Side-chain substitutions in a minibinder for a Clostridium aspartyl protease

The target is an aspartyl protease from Clostridium.

Target sequence: MNLEYKNGLLFVDMNIGYKGNNVLINNVVVDTGAAHTIINPDSVYELGIKAEADDEFITMYGVGGEHYSYRKNINSVNIGRNCLEDVNIDFGLIDEEGHINGLLVLDVLLKLGVTINLKELKLYSS

Starting binder sequence: MKAELVKRDGKTYYYLYEDNGNVREVNSYEGFYYIMKSQIEEMALTEEQPEKARKYLRKLKRAFGQ

Structure prediction before any mutation:
């Protein structure tokens, strides 16, 4: 999987599968410093991934104050050929001035077991 | 209308403070909706960015199926 370096950030494409449907989300930032993988709900609206009363709701504290998200169990996540099934992903409003649709974080990266090669700008399974 | 999240003994409770002064306990869905809405509305006032706030309110409504 090729990474894109632009505007000081590393971007990757992420496929999300939910209840038999899939969407490819571009402009996801690889962010090993964030707490949980979080996706902009607009990017998955067509999948019907919405906040529901029985969802777990998460409050995160960071630079710029509090962040709020709802957590969903997602059927599949794919980063290139790397697949993870039955994974919890957070969904929350992200400031998109740089057209960021999500953060791919260590919670997913570690479960995928990938290598990030900064010299080649590639993400692949070890 | 504003919502308050109260954590007590590992449990989370959500209360909605209505404009008429009434307070009622609500589920997490309704509570988080109004918490996030209030923060977006404060952004419009504090940062003087009403167009950005309108965009975020639309996104919030879509995220909650409103």
């Amino acid at each position: 999987m090729n990474l894109e370096y632009k505007n000081g950030l590393l971007f990757v494409d992420m496929n999300i599968g939910y209840k038999g449907n899939n969407v490819l989300i571009n402009n996801v930032v690889v962010d090993t410093g964030a707490a949980h993988t979080i996706i902009n709900p607009d990017s998955v609206y067509e999948l019907g991934i919405k906040a529901e009363a029985d969802d777990e709701f998460i409050t995160m504290y960071g630079v710029g104050g509090e962040h709020y998200s709802y957590r969903k169990n997602i059927n599949s996540v794919n980063i290139g050929r790397n697949c993870l099934e039955d994974v919890n992903i957070d969904f929350g409003l992200i400031d998109e001035e740089g057209h960021i649709n999500g953060l791919l974080v260590l919670d997913v990266l570690l479960k995928l077991g990938v290598t990030i090669n900064l010299k080649e700008l590639k993400l692949y399974s070890s | 209308m504003k919502a308050e999240l109260v954590k007590r003994d590992g449990k989370t409770y959500y209360y909605l403070y209505e404009d008429n002064g009434n307070v009622r306990e609500v589920n997490s869905y309704e509570g988080f909706y109004y918490i996030m809405k209030s923060q977006i509305e404060e952004m419009a006032l504090t940062e003087e960015q009403p167009e950005k706030a309108r965009k975020y309110l639309r996104k919030l409504k879509r995220a909650f199926g409103q």

Every structure and binding outcome described here comes from prediction, and none has been measured.

The first variant carries S28M in the binder's first helix and K52P in its second. Once these substitutions are made, the binder is predicted to grip the target more loosely than the starting design, which remains the running best. Neither design can be placed on the target reliably, so contacts offer no explanation. Proline tends to disrupt helices, but its effect cannot be separated from that of the methionine.

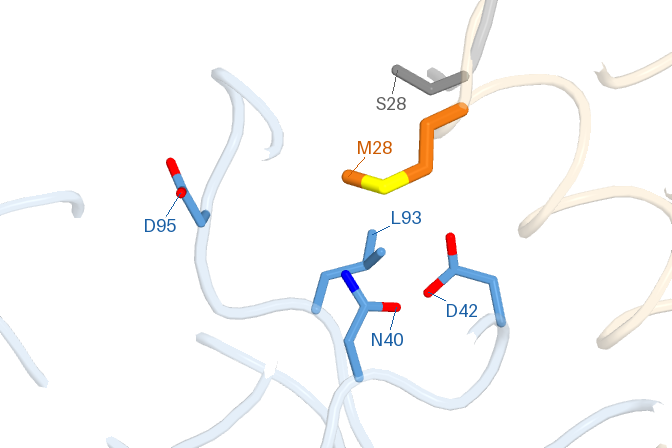
S28M near target N40, D42, L93 and D95, with the old binder laid onto the new pose, the old side chain gray, the new one orange and target residues blue. The close-ups each come from a single predicted structure, whose polar contacts are dashed; the text counts only contacts that most of the models share.

The next variant changes only F64, in the binder's second helix. With F64L in place, predicted binding falls. Leucine keeps the hydrophobic character but gives up the aromatic ring. The ring may matter, although without a dependable pose we cannot say what it touches.

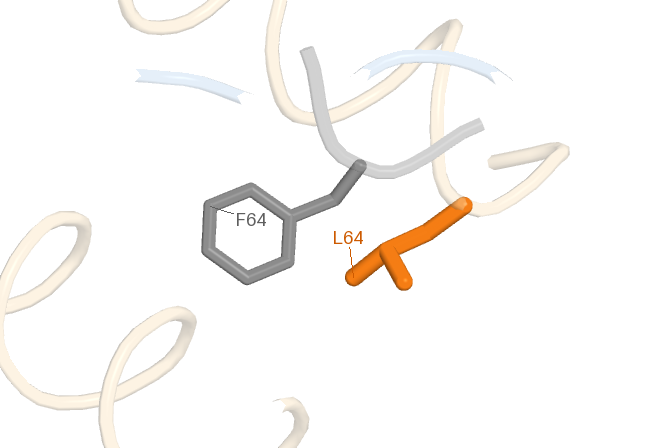
F64L, with the old binder laid onto the new pose and no target residue near enough to draw.

Following L5I, in the binder's first strand, the target is expected to be bound about as well as by the running best. The two side chains differ only in where they branch, and the binder's placement stays uncertain. The starting design is retained.

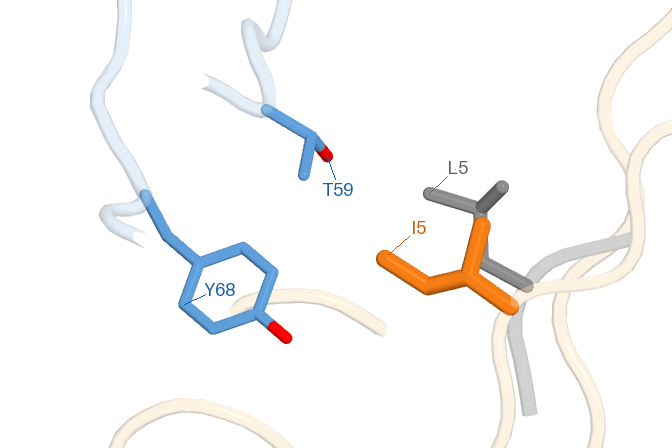
L5I beside target T59 and Y68.

Once Y56M and F64M are made in the second helix, the binder's modelled grip is looser than that of the running best. Both substitutions trade an aromatic ring for a flexible chain. The result agrees with F64L, but either position could be responsible, and there are no trustworthy contacts to consult.

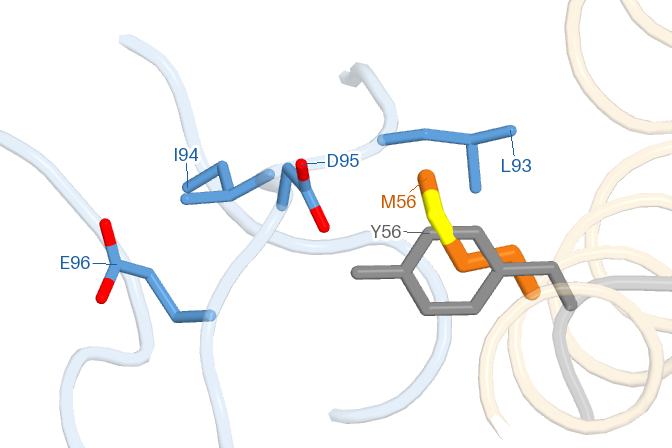
Y56M with target L93, I94, D95 and E96.

With Y29H in the first helix and R62E in the second, computed binding falls. One substitution gives the binder a smaller, more polar ring, and the other reverses a charge. The pose is still unresolved, so the cost cannot be traced to either.

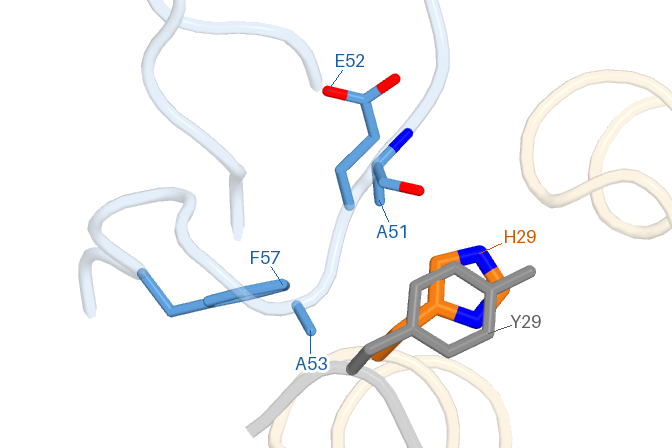
Y29H with target A51, E52, A53 and F57.

Following F64D, the target is predicted to be bound less well than by the running best. A large hydrophobic side chain on the binder becomes a short, charged one that is costly to bury. That is a plausible reason, though no settled pose supports it.

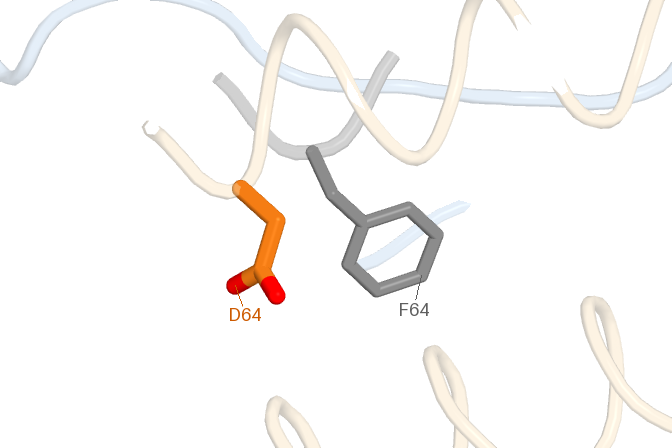
F64D, with the old binder superimposed on the new pose and no target residue within drawing range.

Once F64N is made, the binder is expected to hold the target more loosely than the running best does. Its placement is again unclear. Asparagine is neutral, so charge alone cannot explain the pattern at binder position 64. Since leucine, aspartate and asparagine all do worse, we can infer a preference for the size or flat ring of phenylalanine.

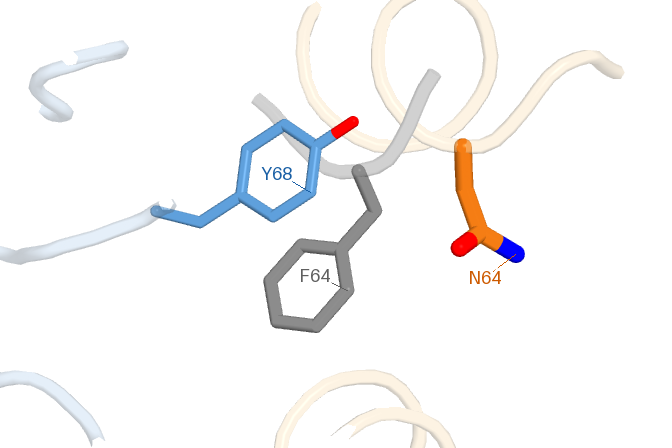
F64N near target Y68, with the old binder laid onto the new pose.

With K7E in the first strand and K59I in the second helix, predicted binding rises, and this variant becomes the running best. The binder now has a well-defined pose, in which its I59 rests against target P41, D42 and L93, while its E7 makes no consistent contact. A branched hydrocarbon suits the nonpolar surfaces of proline and leucine. This makes K59I the likelier contributor, although neither substitution is tested alone.

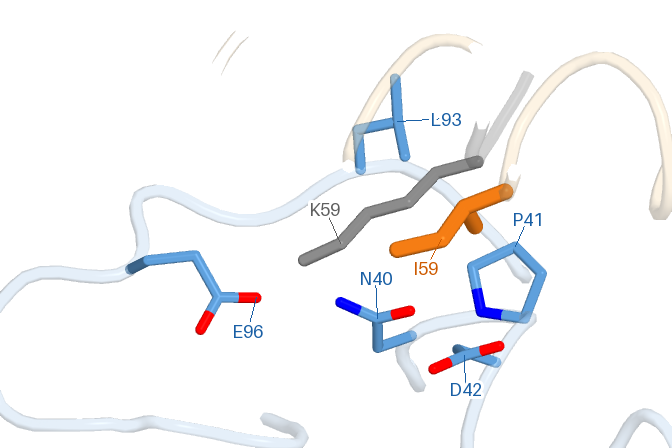
K59I among target N40, P41, D42, L93 and E96.

Following F32L, in the first helix, the target is predicted to be bound worse than by the running best. Binder F32 lies against target F57, I58 and Y68, and with leucine there the pose becomes uncertain again. A broad ring probably fills this largely aromatic patch in a way that leucine cannot. The binder keeps F32.

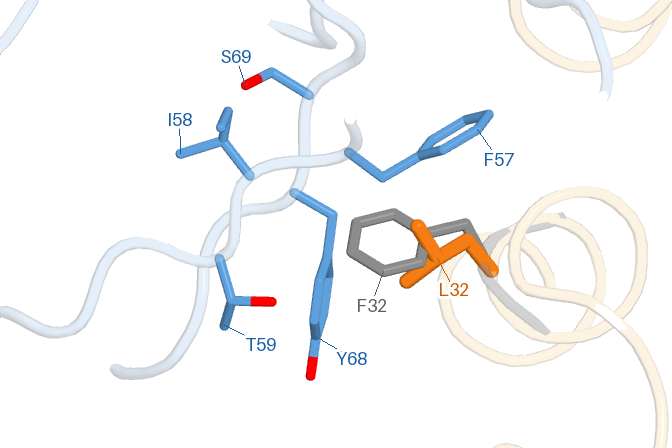
F32L with target F57, I58, T59, Y68 and S69.

Once S28A is made, the binder is predicted to grip the target more tightly than the running best does, and the substitution is carried forward. Serine and alanine both touch target F57. Alanine removes a hydroxyl from beside that ring and also favors helix formation, and either effect could help. The earlier variant containing methionine here did worse, which would fit a need for a small side chain, but it also carried a proline.

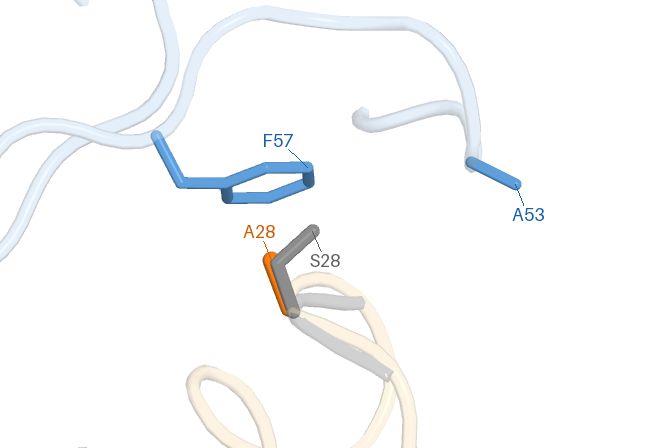
S28A beside target A53 and F57.

With L5I, Y56L and G65D in place, modelled binding rises, and all three enter the running best. Binder L5 only grazes target T59 and Y61, whereas I5 settles against target Y68. Binder Y56 hydrogen-bonds to the backbone of target I94, and L56 exchanges that bond for hydrophobic contact with target L93. In a binder loop, G65 has no regular partner, while D65 meets target K50 and forms a salt bridge. Each new contact is chemically sensible, but the credit cannot be divided. L5I alone made little difference earlier, though in a binder that lacked a defined pose.

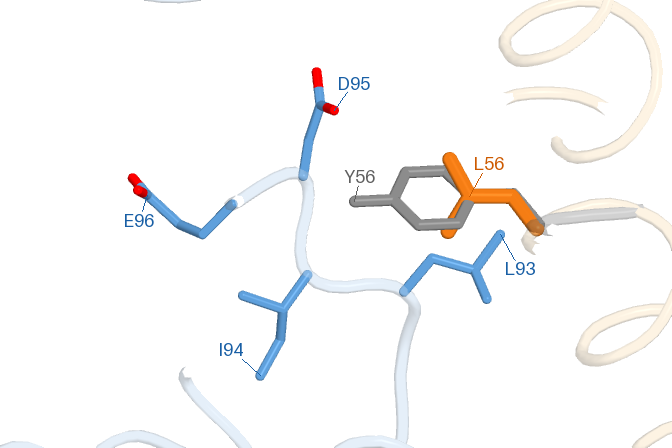
Y56L with target L93, I94, D95 and E96.

Following A28F and Y29E, the target is expected to be bound far worse than by the running best. Binder A28 touches target F57, and binder Y29 spreads across target A51, E52, A53 and F57. After the substitutions, no reliable pose remains. Phenylalanine may be too bulky for the alanine's space, while glutamate removes a ring and brings negative charge toward target E52. Either could account for the loss.

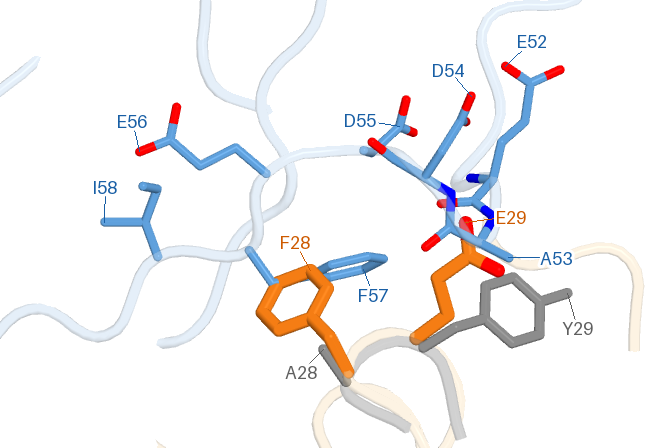
A28F and Y29E, with the variant laid onto the earlier design's pose beside target residues E52 through I58.

Once Q39K and Q49N are made, the binder's computed grip is about as tight as that of the running best, which stays unchanged. In the first helix, binder Q39 hydrogen-bonds to the backbone of target E66 and leans on target Y68, and lysine keeps only the latter contact. In a loop, binder Q49 brushes target E97, and the shorter asparagine has no steady partner. Neither lost interaction appears essential.

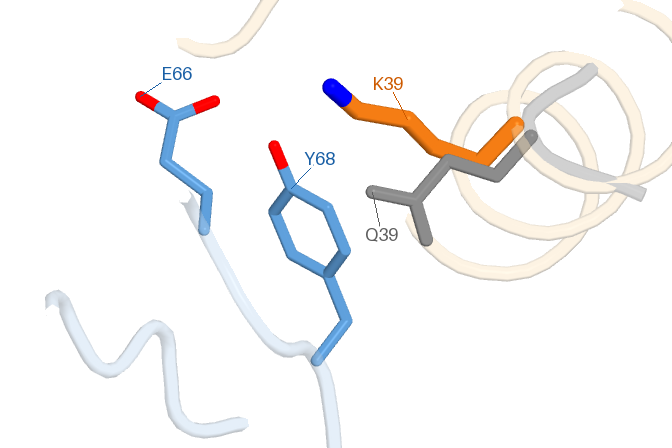
Q39K beside target E66 and Y68.

With A28W and F32W in place, predicted binding falls far below that of the running best. Binder A28 and F32, a helical turn apart, both touch target F57, and F32 also meets target I58 and Y68. With tryptophan at both positions, the binder can no longer be placed with confidence. Crowding is a likely cause, and it would fit the other variants with a large residue at position 28, but the effect of F32W alone is unknown.

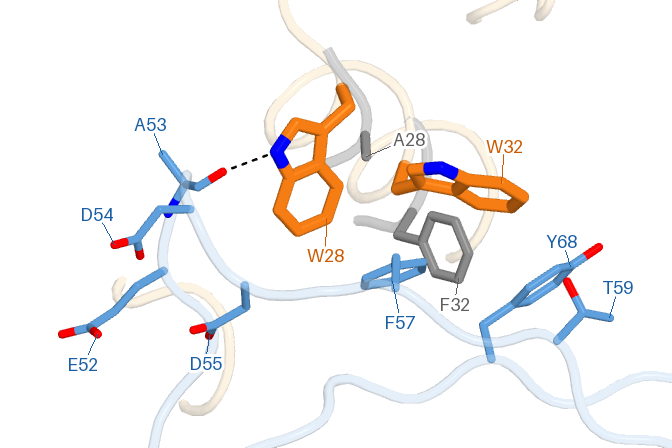
A28W and F32W near target E52, A53, D54, D55, F57, T59 and Y68.

Following D65S, the target is predicted to be bound about as well as by the running best. The binder loses its salt bridge to target K50, which serine only just reaches. This suggests that the bridge adds little, as is common for charge pairs open to water, and cautions against crediting it for the earlier gain. The running best retains D65.

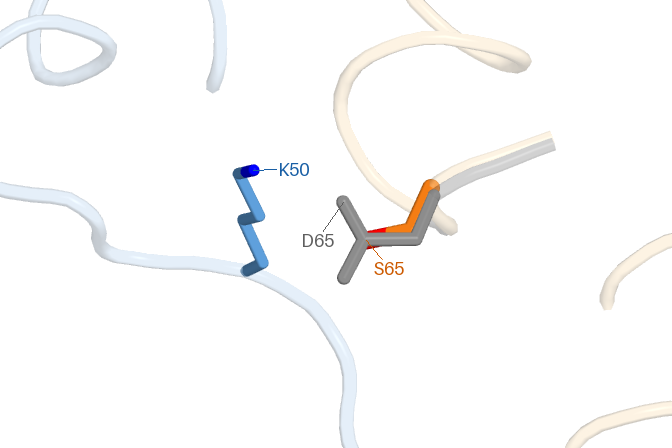
D65S beside target K50.

Once N27W, K52N and D65R are made, the binder is expected to grip the target far more loosely than the running best does. Beforehand, binder N27, in a loop, lightly touches target A53, binder K52 forms a salt bridge with target D95 and lies along target E97, and binder D65 pairs with target K50. The variant has no dependable pose. It adds bulk at position 27, takes a positive charge away from an acidic target loop, and puts arginine where target K50 could repel it. Any of these may contribute, although D65S suggests that merely losing the bridge to K50 is not the cause.

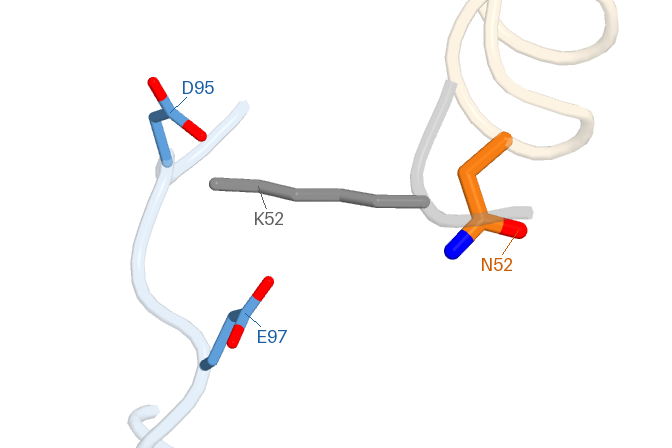
K52N near target D95 and E97, with the variant laid onto the earlier design's pose.

With G31A and Q49K in place, computed binding rises, and both substitutions join the running best. Where binder Q49 only brushes target E97, K49 forms a salt bridge with it. A long, positive side chain suits the acidic run of target D95, E96 and E97. Binder position 31 has no consistent target contact before or after, but replacing glycine with alanine may steady the first helix. The gain could come from either substitution or both.

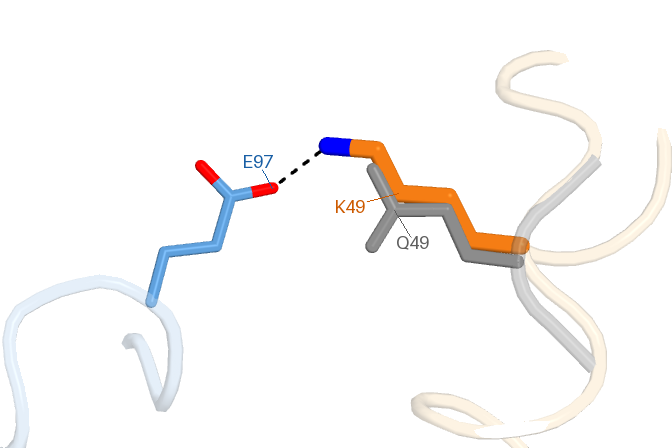
Q49K beside target E97.

Following L56Y and A63I, both in the second helix, the target is predicted to be bound far worse than by the running best, so neither is kept. Binder L56 now rests against target E96, whereas tyrosine contacts target L93 and D95 and regains the hydrogen bond to the backbone of target I94. Binder I63, like A63, touches target P41 and Y70 and shares a backbone hydrogen bond with target A51. The losses appear at neighboring residues, as binder I59 parts from target P41 and binder F64 from target Y70. The larger isoleucine may wedge the helix away from the target, though the tyrosine could also be involved. A substitution can keep its own contacts while those around it suffer.

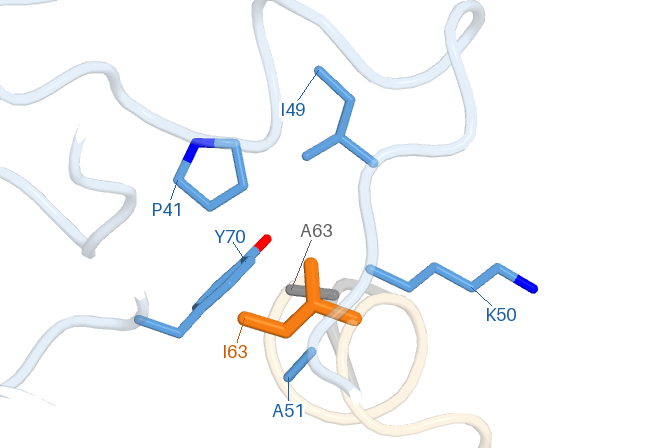
A63I among target P41, I49, K50, A51 and Y70.

The overall best design carries L5I, K7E, S28A, G31A, Q49K, Y56L, K59I and G65D. It has a confidently modelled interface and is predicted to bind far better than the starting design.

Final binder sequence: MKAEIVERDGKTYYYLYEDNGNVREVNAYEAFYYIMKSQIEEMALTEEKPEKARKLLRILKRAFDQ

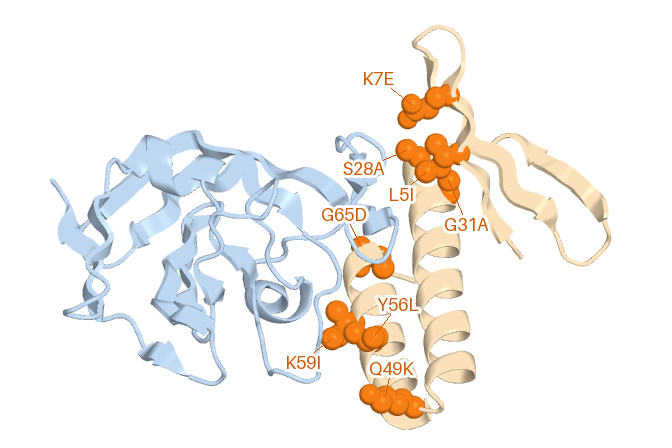
The final complex, with the target pale blue, the binder pale orange and the side chains that differ from the start as orange spheres.

The predictions favor a binder whose two helices cover the target's hydrophobic surface. Aromatic rings at binder positions 29, 32 and 64 gather around target F57, and the evidence is clearest for F32 and F64, where even leucine does worse. Binder I5, I35 and M36 meet target Y68, while binder M36, I40, I59 and L60 surround target L93. Nonpolar side chains suit these places, although positions 35, 36, 40 and 60 were never varied. Alanine is favored at binder position 28 and probably at 63, where space appears tight, and the best design has leucine rather than tyrosine at 56.

Around this core, the predictions favor positive charge facing the target's acidic residues, with binder K49, K52 and K55 against the target loop from D95 to E97 and binder R62 against target D42. The hydrogen bond from binder Q39 and the salt bridge from binder D65 appear dispensable. The clearest thing to avoid is losing the ring at position 32 or 64. Variants with several substitutions also argue, less directly, against bulk at 28 or 63, against replacing Y29, and against removing the positive charge at 52 or reversing it at 62.